# Building a Nanobody Interface on a Phosphatase-Domain Protein

The surface covered by this binder is made mostly of loops, with a few helical residues among them. It mixes greasy patches with positively charged side chains, so it offers a binder both places to bury carbon and places to set a negative charge. The target is a serine/threonine specific protein phosphatases domain-containing protein from Alphaproteobacteria, and the binder is a nanobody, a single antibody domain with three variable loops (CDRs). All structures and binding outcomes here came from computation; none was measured in a laboratory.

Target sequence: MFGKLKGLFGTWENRIQGPGAEALAPEAPLYVVGDIHGRADLLRQALNLIEGHRDAGSGSAKTVFVGDYIDRGPESSKVLATLYSMQQSDPDRIICLKGNHESMLLEFVDDPAERGGRWLINGGSETLDSYGIEGLHPKSDAEDMMEAGDAMAAAMPEGLMKWLRALPLTYRSGNVIVTHAALDPDLSPEDQSDKVLLWGHREFLTRPREDEFWVAHGHTIMKQAHCHSSRIAVDTGAYRTETLTVAAIRQGGCEFLQTK

Starting nanobody sequence: QVQLQESGGGLVQAGGSLRLSCAASGTIRNIIFMGWYRQAPGKEREFVAAIYSDGGTNYADSVKGRFTISRDNAKNTVYLQMNSLKPEDTAVYYCAVLERLYDDHENIMYWGQGTQVTVSS

Predicted complex (target, then binder):
């Protein structure tokens, strides 16, 4: 069954043509999970797919989540609690990156009056709802914004806010860089700005890098996940398509697992 | 809901010209860029050319000076004029559109089905 399913979905063996992906050289096998956006049901399914795919001897494999765990979907609080618990239990194998939606949440908590409207327009209302905080609108006054911010922070498990603030923006394994949105194609992985890493770069999709690095990323919704042009795109718009994508990356190749 | 319809591919002798067209239809709010990618047999898909909403353009080094991208805003159509074609330009050419769905917080990329360009020596 699984071998046939792999063949049907253009698995590693039936994969990207040409020499590009043959250059992939992570230090250990990677599972890179796309934008979840409050879909705890799809997160559970993706974790089951990863478990079924792992080799018996691949205890060194890492799982990297690209960010955008919250907003839009209905169960942001459950997604955060799940990821926090997983990382606390296995910090060497579970890596969670910060997405632009986590950055907006943190900005809201730090300055609710100035930052609340923007976040709420972008799906923050669903995140507040998942913590039992209802009735806040993008045009709510400053006192209501501050009260909601305080209530959300109080509703979060102890340590979760500190964990969110500490999320890294990149993860590097060999020649694979994982980030939420993009890298500037003219800059080395270590010289990237937070703005590019969280929000993207104009030429990321229209100018290939000239170095050896591959970039695994979310943020931009693709109809099909793909691995080409030194990019591994894993955001398939799960909150609206019900397809949550995982890239299984290993020496010499990349394969995709999907909840649909 | 964006649909991309490509045309203009075909067989041409080396040194010849072709003009590809891609019409974007459906509900389109904010286009970041329209462009072309190509995939030759046994090779990965690669960038060819893009035109941004502000009129800026970008080209792959392998096509600079030979290919010209242009756009008809009234028709939401992008064109690729391909001159001085070489056998190495043989590929399936894909139209791509990057749309901004919300402010700057969500982008979606759409692909066409592709049109074959074959350059004989």
């Amino acid at each position: 069954m699984f071998g046939k399913l792999k063949g049907l979905f253009g698995t590693w063996e039936n994969r990207i043509q040409g020499p590009g992906a043959e250059a992939l050289a992570p230090e250990a096998p990677l599972y890179v999970v796309g934008d979840i956006h409050g879909r705890a049901d799809l997160l559970r399914q993706a974790l089951n797919l990863i478990e079924g795919h792992r080799d018996a001897g691949s205890g060194s494999a890492k799982t990297v989540f690209v960010g955008d765990y919250i907003d839009r979907g209905p169960e942001s609080s459950k997604v955060l609690a799940t990821l926090y618990s997983m990382q606390q239990s296995d910090p060497d194998r579970i890596i969670c990156l910060k997405g632009n939606h986590e950055s907006m949440l943190l900005e809201f908590v730090d300055d609710p009056a100035e930052r609340g409207g923007r976040w709420l327009i972008n799906g923050g209302s669903e995140t507040l709802d998942s913590y039992g905080i209802e009735g806040l609108h993008p045009k709510s006054d400053a006192e209501d914004m501050m009260e909601a911010g305080d209530a959300m922070a109080a509703a979060m498990p102890e340590g979760l806010m500190k964990w969110l603030r500490a999320l890294p923006l990149t993860y590097r394994s060999g020649n694979v860089i994982v980030t939420h949105a993009a890298l500037d194609p003219d800059l080395s992985p270590e010289d990237q700005s937070d703005k590019v890493l969280l929000w993207g770069h104009r030429e990321f999709l229209t100018r290939p890098r000239e170095d050896e690095f591959w970039v695994a990323h979310g943020h931009t919704i693709m109809k099909q996940a793909h691995c080409h042009s030194s990019r591994i795109a894993v955001d398939t718009g799960a909150y609206r398509t019900e397809t949550l994508t995982v890239a299984a990356i290993r020496q010499g190749g990349c394969e995709f697992l999907q909840t649909k | 809901q964006v649909q991309l319809q490509e045309s203009g591919g075909g067989l041409v002798q080396a040194g010849g010209s072709l003009r590809l067209s891609c019409a974007a239809s459906g509900t389109i709010r904010n286009i970041i860029f329209m462009g072309w990618y190509r995939q030759a047999p046994g090779k990965e898909r690669e960038f060819v050319a893009a035109i941004y909403s502000d009129g800026g353009t970008n080209y792959a080094d392998s096509v600079k000076g030979r290919f010209t991208i242009s756009r008809d805003n009234a028709k939401n159509t992008v064109y690729l004029q391909m001159n001085s074609l070489k056998p190495e330009d043989t590929a399936v050419y894909y139209c791509a559109v990057l749309e901004r769905l919300y402010d700057d917080h969500e982008n979606i990329m759409y692909w066409g089905q592709g049109t074959q360009v074959t350059v004989s020596s």

Residues are numbered sequentially along each chain, not by an antibody scheme. In the starting model, the binder's CDR1 residue F33 and its framework residue F47 lay against the target's T206, and F33 also met L205. In CDR2, the binder's D54 paired with the target's R202. CDR3 reached furthest, and its E106 formed salt bridges with the target's R72 and R240. Each variant below was compared with the template, meaning the best design so far.

## N to M at 58, with Y to E at 110

The binder's N58, in CDR2, hydrogen-bonded to the backbone of the target's T206. Y110, late in CDR3, had no lasting contact with the target. With both mutations, the predicted association of this binder with the target seemed to hold, and the template stayed as it was. M58 gave up the hydrogen bond and rested against the target's E203, while E110 remained without a contact. One plausible reading is that a new nonpolar contact made up for a lost polar one.

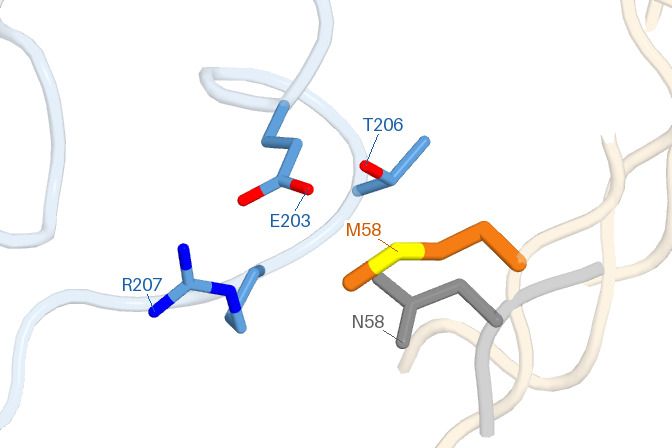
The N to M mutation at position 58, with the old side chain in gray, the new one in orange, and the target's E203, T206 and R207 in blue. Throughout, dashed lines are the polar contacts of just the one model drawn; only those that persist from model to model count as bonds in the text.

## Y to D at 102

The binder's Y102, in CDR3, lay against the target's R72. The Y102D variant was predicted to bind the target about equally well, so the template was kept. D102 made no steady contact, even though R72 carries the opposite charge. Nearby, the binder's E106 lost its contacts with the target's Y239 and came close to D235, another acid. The even result suggests that the tyrosine's contact had counted for little.

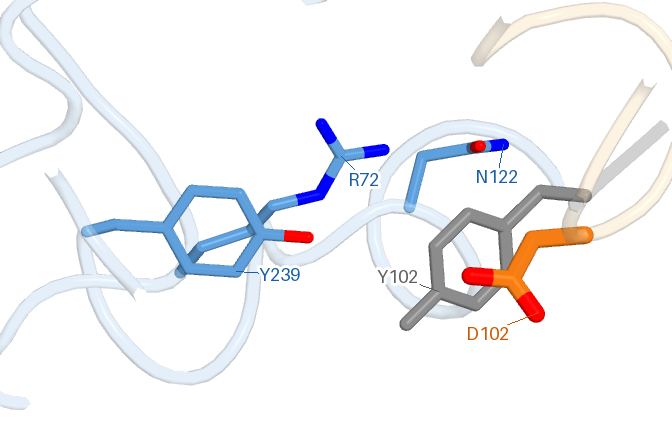
The Y to D mutation at position 102, with the target's R72, N122 and Y239.

## M to L at 109

The binder's M109, in CDR3, touched the target's L205 and M222, and its backbone hydrogen-bonded with that of I221. M to L at 109 was computed to be on par with the template, which was retained. L109 kept the backbone pairing and the contact with M222 but lost L205. The binder's D104 gained a salt bridge with R72, while Y102 and H105 lost contacts. Leucine is nonpolar like methionine, which probably explains why the swap was tolerated.

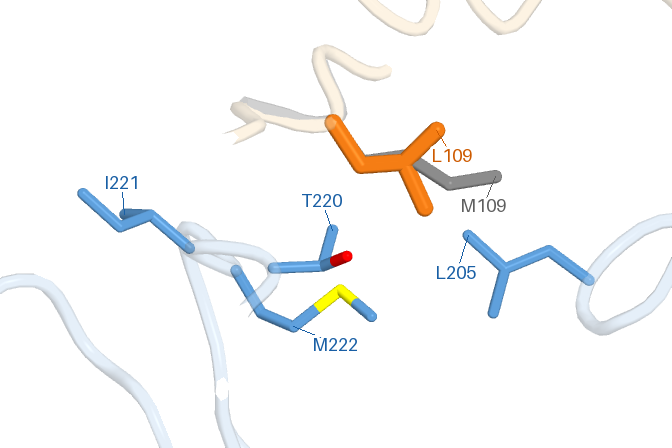
The M to L mutation at position 109, with the target's L205, T220, I221 and M222.

## I to F at 108

The binder's I108, in CDR3, sat against the target's I221. In the assessment of I108F, the binder was predicted to perform like the template, and no change was carried forward. F108 kept I221 and added contact with R240. Elsewhere, Y102 let go of R72 and E106 lost its contacts with Y239. The larger aromatic ring gained surface, perhaps at the expense of its neighbors.

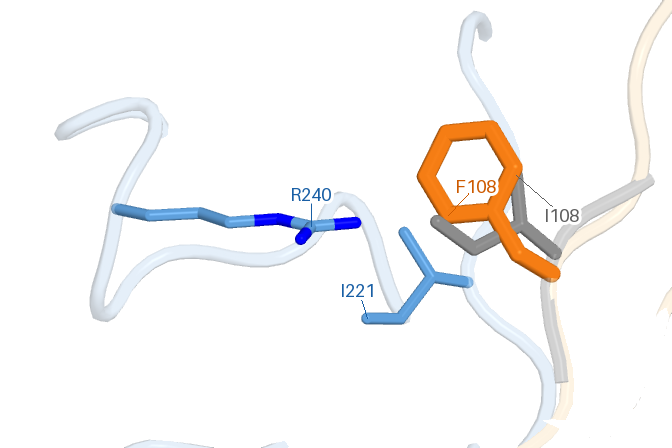
The I to F mutation at position 108, with the target's I221 and R240.

## Y to L at 52, with D to F at 54

Both positions are in CDR2. The binder's Y52 lay against the target's R202 and hydrogen-bonded to T206, while D54 formed a salt bridge with R202. Following these two mutations, the target was predicted to be bound far worse than by the template, which stayed in place. The model gave no reliable placement for the variant, so its contacts cannot be described. Neither new side chain can hydrogen-bond or carry a charge, so the polar links to R202 and T206 were probably missed. The two effects cannot be separated.

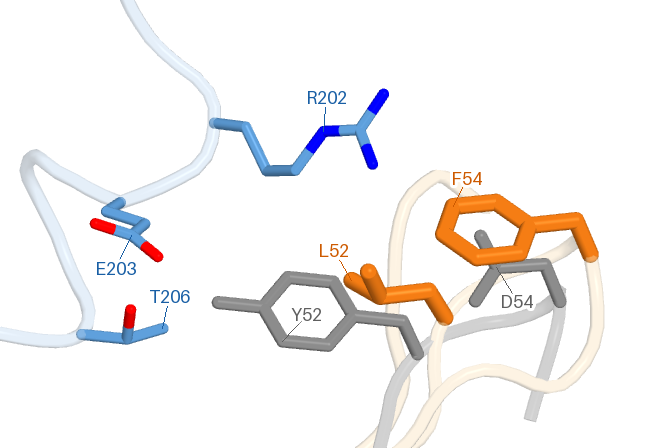
The Y to L mutation at position 52 and the D to F mutation at position 54, with the target's R202, E203 and T206.

## D to G at 104

The binder's D104, in CDR3, made only faint contact with the target's W199 and H219. With D104G, the predicted association with the target seemed to improve, and this variant became the template. G104 hydrogen-bonded to H219 through its own backbone. The binder's E44 also gained contact with P19, though A50 lost T206 and E106 lost some of its contact with R72. Removing a side chain that did little may have let the backbone come closer.

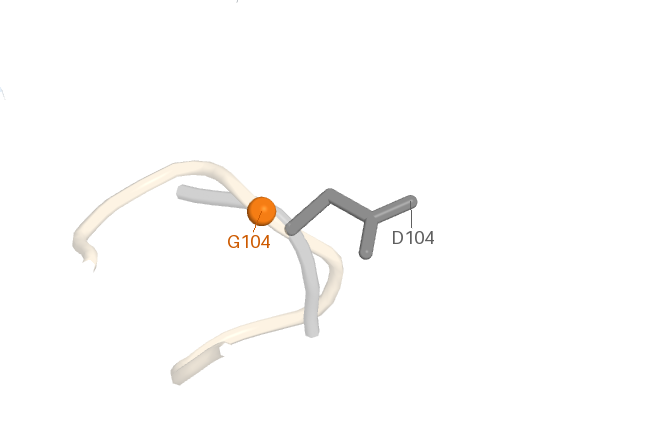
The D to G mutation at position 104, where no target residue is close enough to be drawn.

## F to Y at 33

The binder's F33, in CDR1, lay against the target's L205 and T206. The F33Y variant was predicted to bind the target worse, so the template was unchanged. Y33 kept T206 but lost L205. E44 also lost P19, and E106 lost its salt bridge with R240. Tyrosine differs from phenylalanine only by a hydroxyl group, so that added polarity probably suited the spot beside L205 poorly.

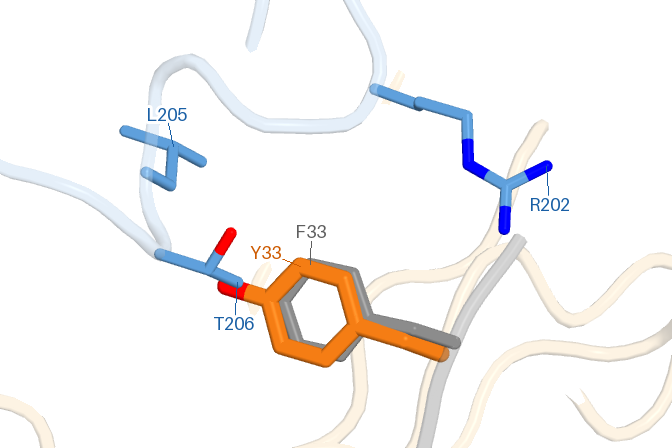
The F to Y mutation at position 33, with the target's R202, L205 and T206.

## M to E at 109

In the current template, the binder's M109 touched the target's L205 and kept its backbone pairing with I221. M to E at 109 was predicted to give a much poorer binder than the template, which was kept. No dependable pose emerged, so the new contacts are unknown. A negative charge is costly to bury beside a nonpolar residue such as L205, which fits both this result and the tolerance for leucine here.

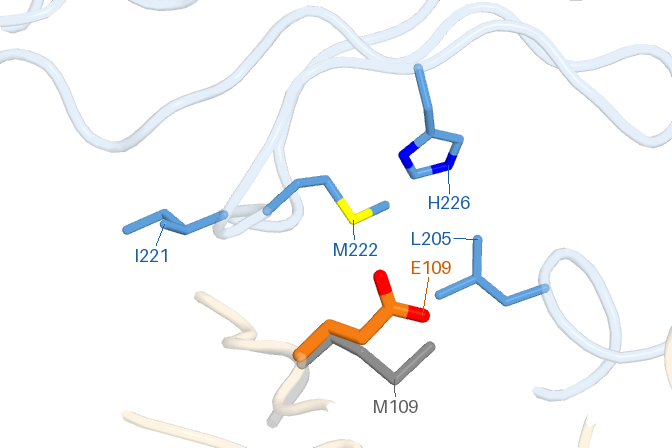
The M to E mutation at position 109, with the target's L205, I221, M222 and H226.

## N to Y at 58, with I to W at 108

The binder's N58 still hydrogen-bonded to the backbone of the target's T206, and I108 still sat against I221. In the assessment of this pair, the binder was predicted to underperform the template, which remained in place. Y58 only grazed T206. W108 touched I221 and R240, but E106 lost its salt bridge with R240 and H105 lost a hydrogen bond to N122. The bulky tryptophan may have crowded E106, though the share owed to each mutation is unknown.

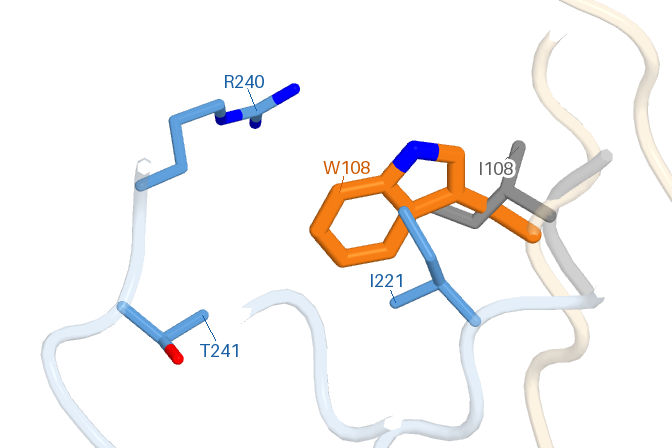
The I to W mutation at position 108, with the target's I221, R240 and T241.

## N to T at 107

The binder's N107, in CDR3, rested against the target's T220 and paired backbone to backbone with I221. Following N107T, the target was predicted to be bound as well as by the template, which was not replaced. T107 hydrogen-bonded to T220 and kept the backbone pairing, while H105 lost a backbone hydrogen bond to the target's N100. Threonine is also small and polar, which probably accounts for the even result.

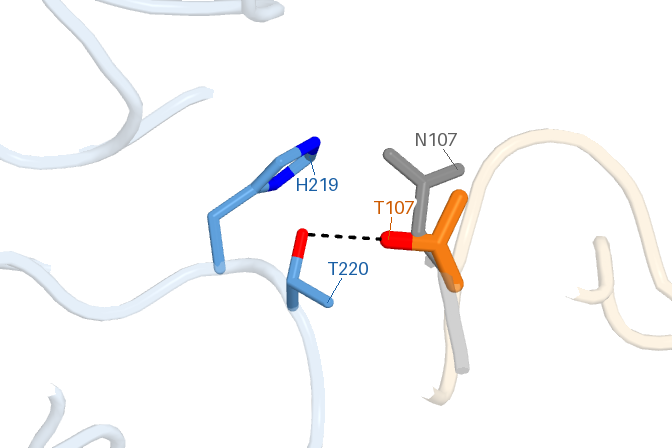
The N to T mutation at position 107, with the target's H219 and T220.

## N to L at 58, with N to Q at 107

The binder's N58 hydrogen-bonded to the backbone of the target's T206, and N107 rested against T220 while pairing with the backbone of I221. With both mutations, the predicted association seemed to improve, and the variant became the new template. The whole pose shifted. L58 now lay against E203, while Q107 kept its earlier contacts and added a hydrogen bond to T220. Q107's longer polar side chain may have helped, but the contacts do not show which mutation mattered more. M58 had met E203 too, without a predicted gain.

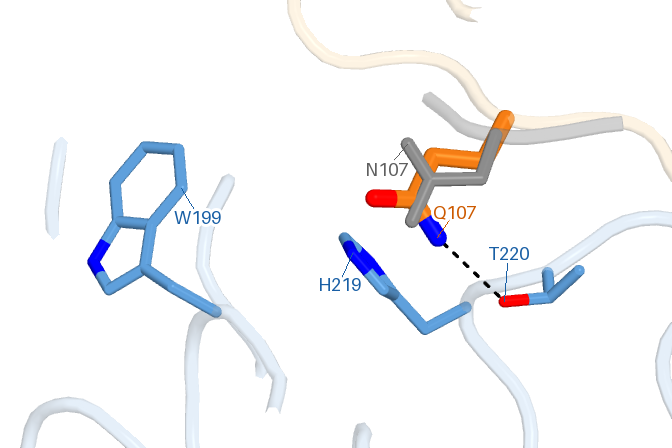
The N to Q mutation at position 107, with the target's W199, H219 and T220.

## H to D at 105

In the shifted pose, the binder's H105, in CDR3, lay against the target's W199, and its backbone hydrogen-bonded to N122. The H105D variant was predicted to bind the target better, and it became the template. D105 kept both contacts and added a salt bridge with R118. Placing a negative charge beside a positive one is the likely reason.

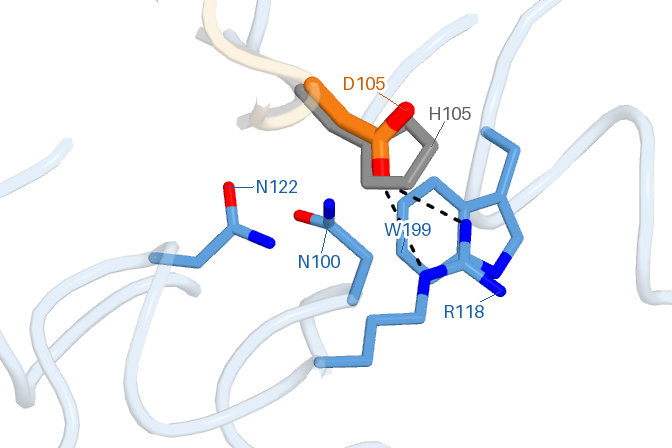
The H to D mutation at position 105, with the target's N100, R118, N122 and W199.

## Y to S at 52, with L to F at 98

The binder's Y52 lay against the target's R202, hydrogen-bonded to its backbone, and also hydrogen-bonded to T206. L98, at the start of CDR3, sat against L205. Y to S at 52 with L to F at 98 was predicted to give a far poorer binder than the template, which was kept. The pose could not be trusted, so no new contacts can be given. Serine is too small to replace tyrosine's broad contact, and phenylalanine may have been too large beside L205, but the pair does not reveal which mattered.

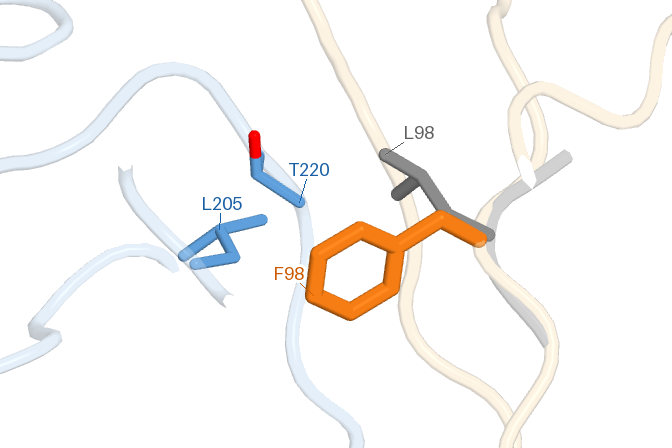
The L to F mutation at position 98, with the variant laid onto the earlier design's pose and the target's L205 and T220 drawn.

## Y to D at 102, on the newer template

The binder's Y102 no longer had any steady contact with the target. In this second assessment of Y102D, the binder was predicted to perform like the template, which therefore stood. D102 made no lasting contact either, so an even result is unsurprising.

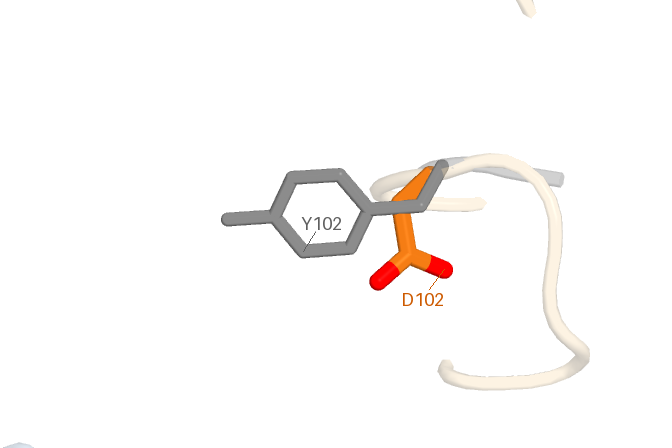
The Y to D mutation at position 102 on the newer template, where no target residue is close enough to be drawn.

## The best design

The best design overall was the H105D variant, which also carried D104G, N58L and N107Q. It was predicted to bind far better than the starting nanobody, with a confidently modelled interface.

Final nanobody sequence: QVQLQESGGGLVQAGGSLRLSCAASGTIRNIIFMGWYRQAPGKEREFVAAIYSDGGTLYADSVKGRFTISRDNAKNTVYLQMNSLKPEDTAVYYCAVLERLYDGDEQIMYWGQGTQVTVSS

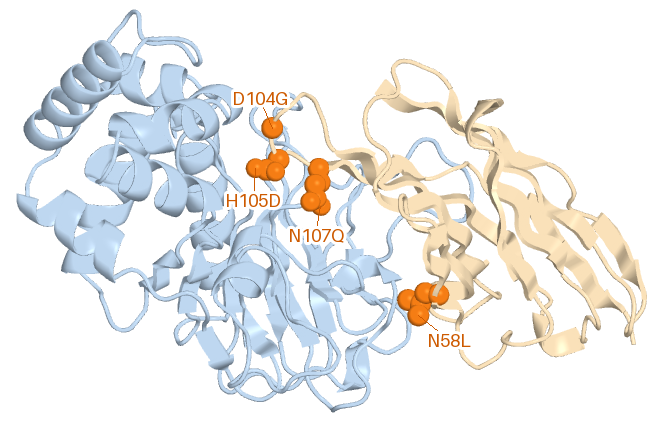
The whole final complex, with the target in pale blue, the binder in pale orange, and the side chains that differ from the start as orange spheres.

## What this target wants from a binder

The predictions favor a nonpolar center facing the target's L205 and T206. At binder position 33, phenylalanine was preferred to tyrosine. At 109, methionine and leucine were both acceptable, but glutamate was not.

They also favor negative charge where the target is positive. D105 facing R118 is the clearest case, because that mutation was tried alone. E106 facing R72 and D54 facing R202 look valuable too, although E106 was never changed and D54 was changed only alongside Y52. Y52 itself is best left alone: both variants that altered it fared far worse, but each carried a second mutation.

At 104, glycine was favored over aspartate. At 107, a polar side chain that reaches T220 is a sensible choice; glutamine came with a gain, but only together with L58. At 108, isoleucine or phenylalanine sufficed, and tryptophan remains doubtful. Position 102 tolerated change and seems to offer little.

The main things to avoid are acids buried against L205, the loss of polar contacts around R202, and extra bulk where the fit is already close. All of this is what the predictions favor, and only experiments could show whether any of these designs binds.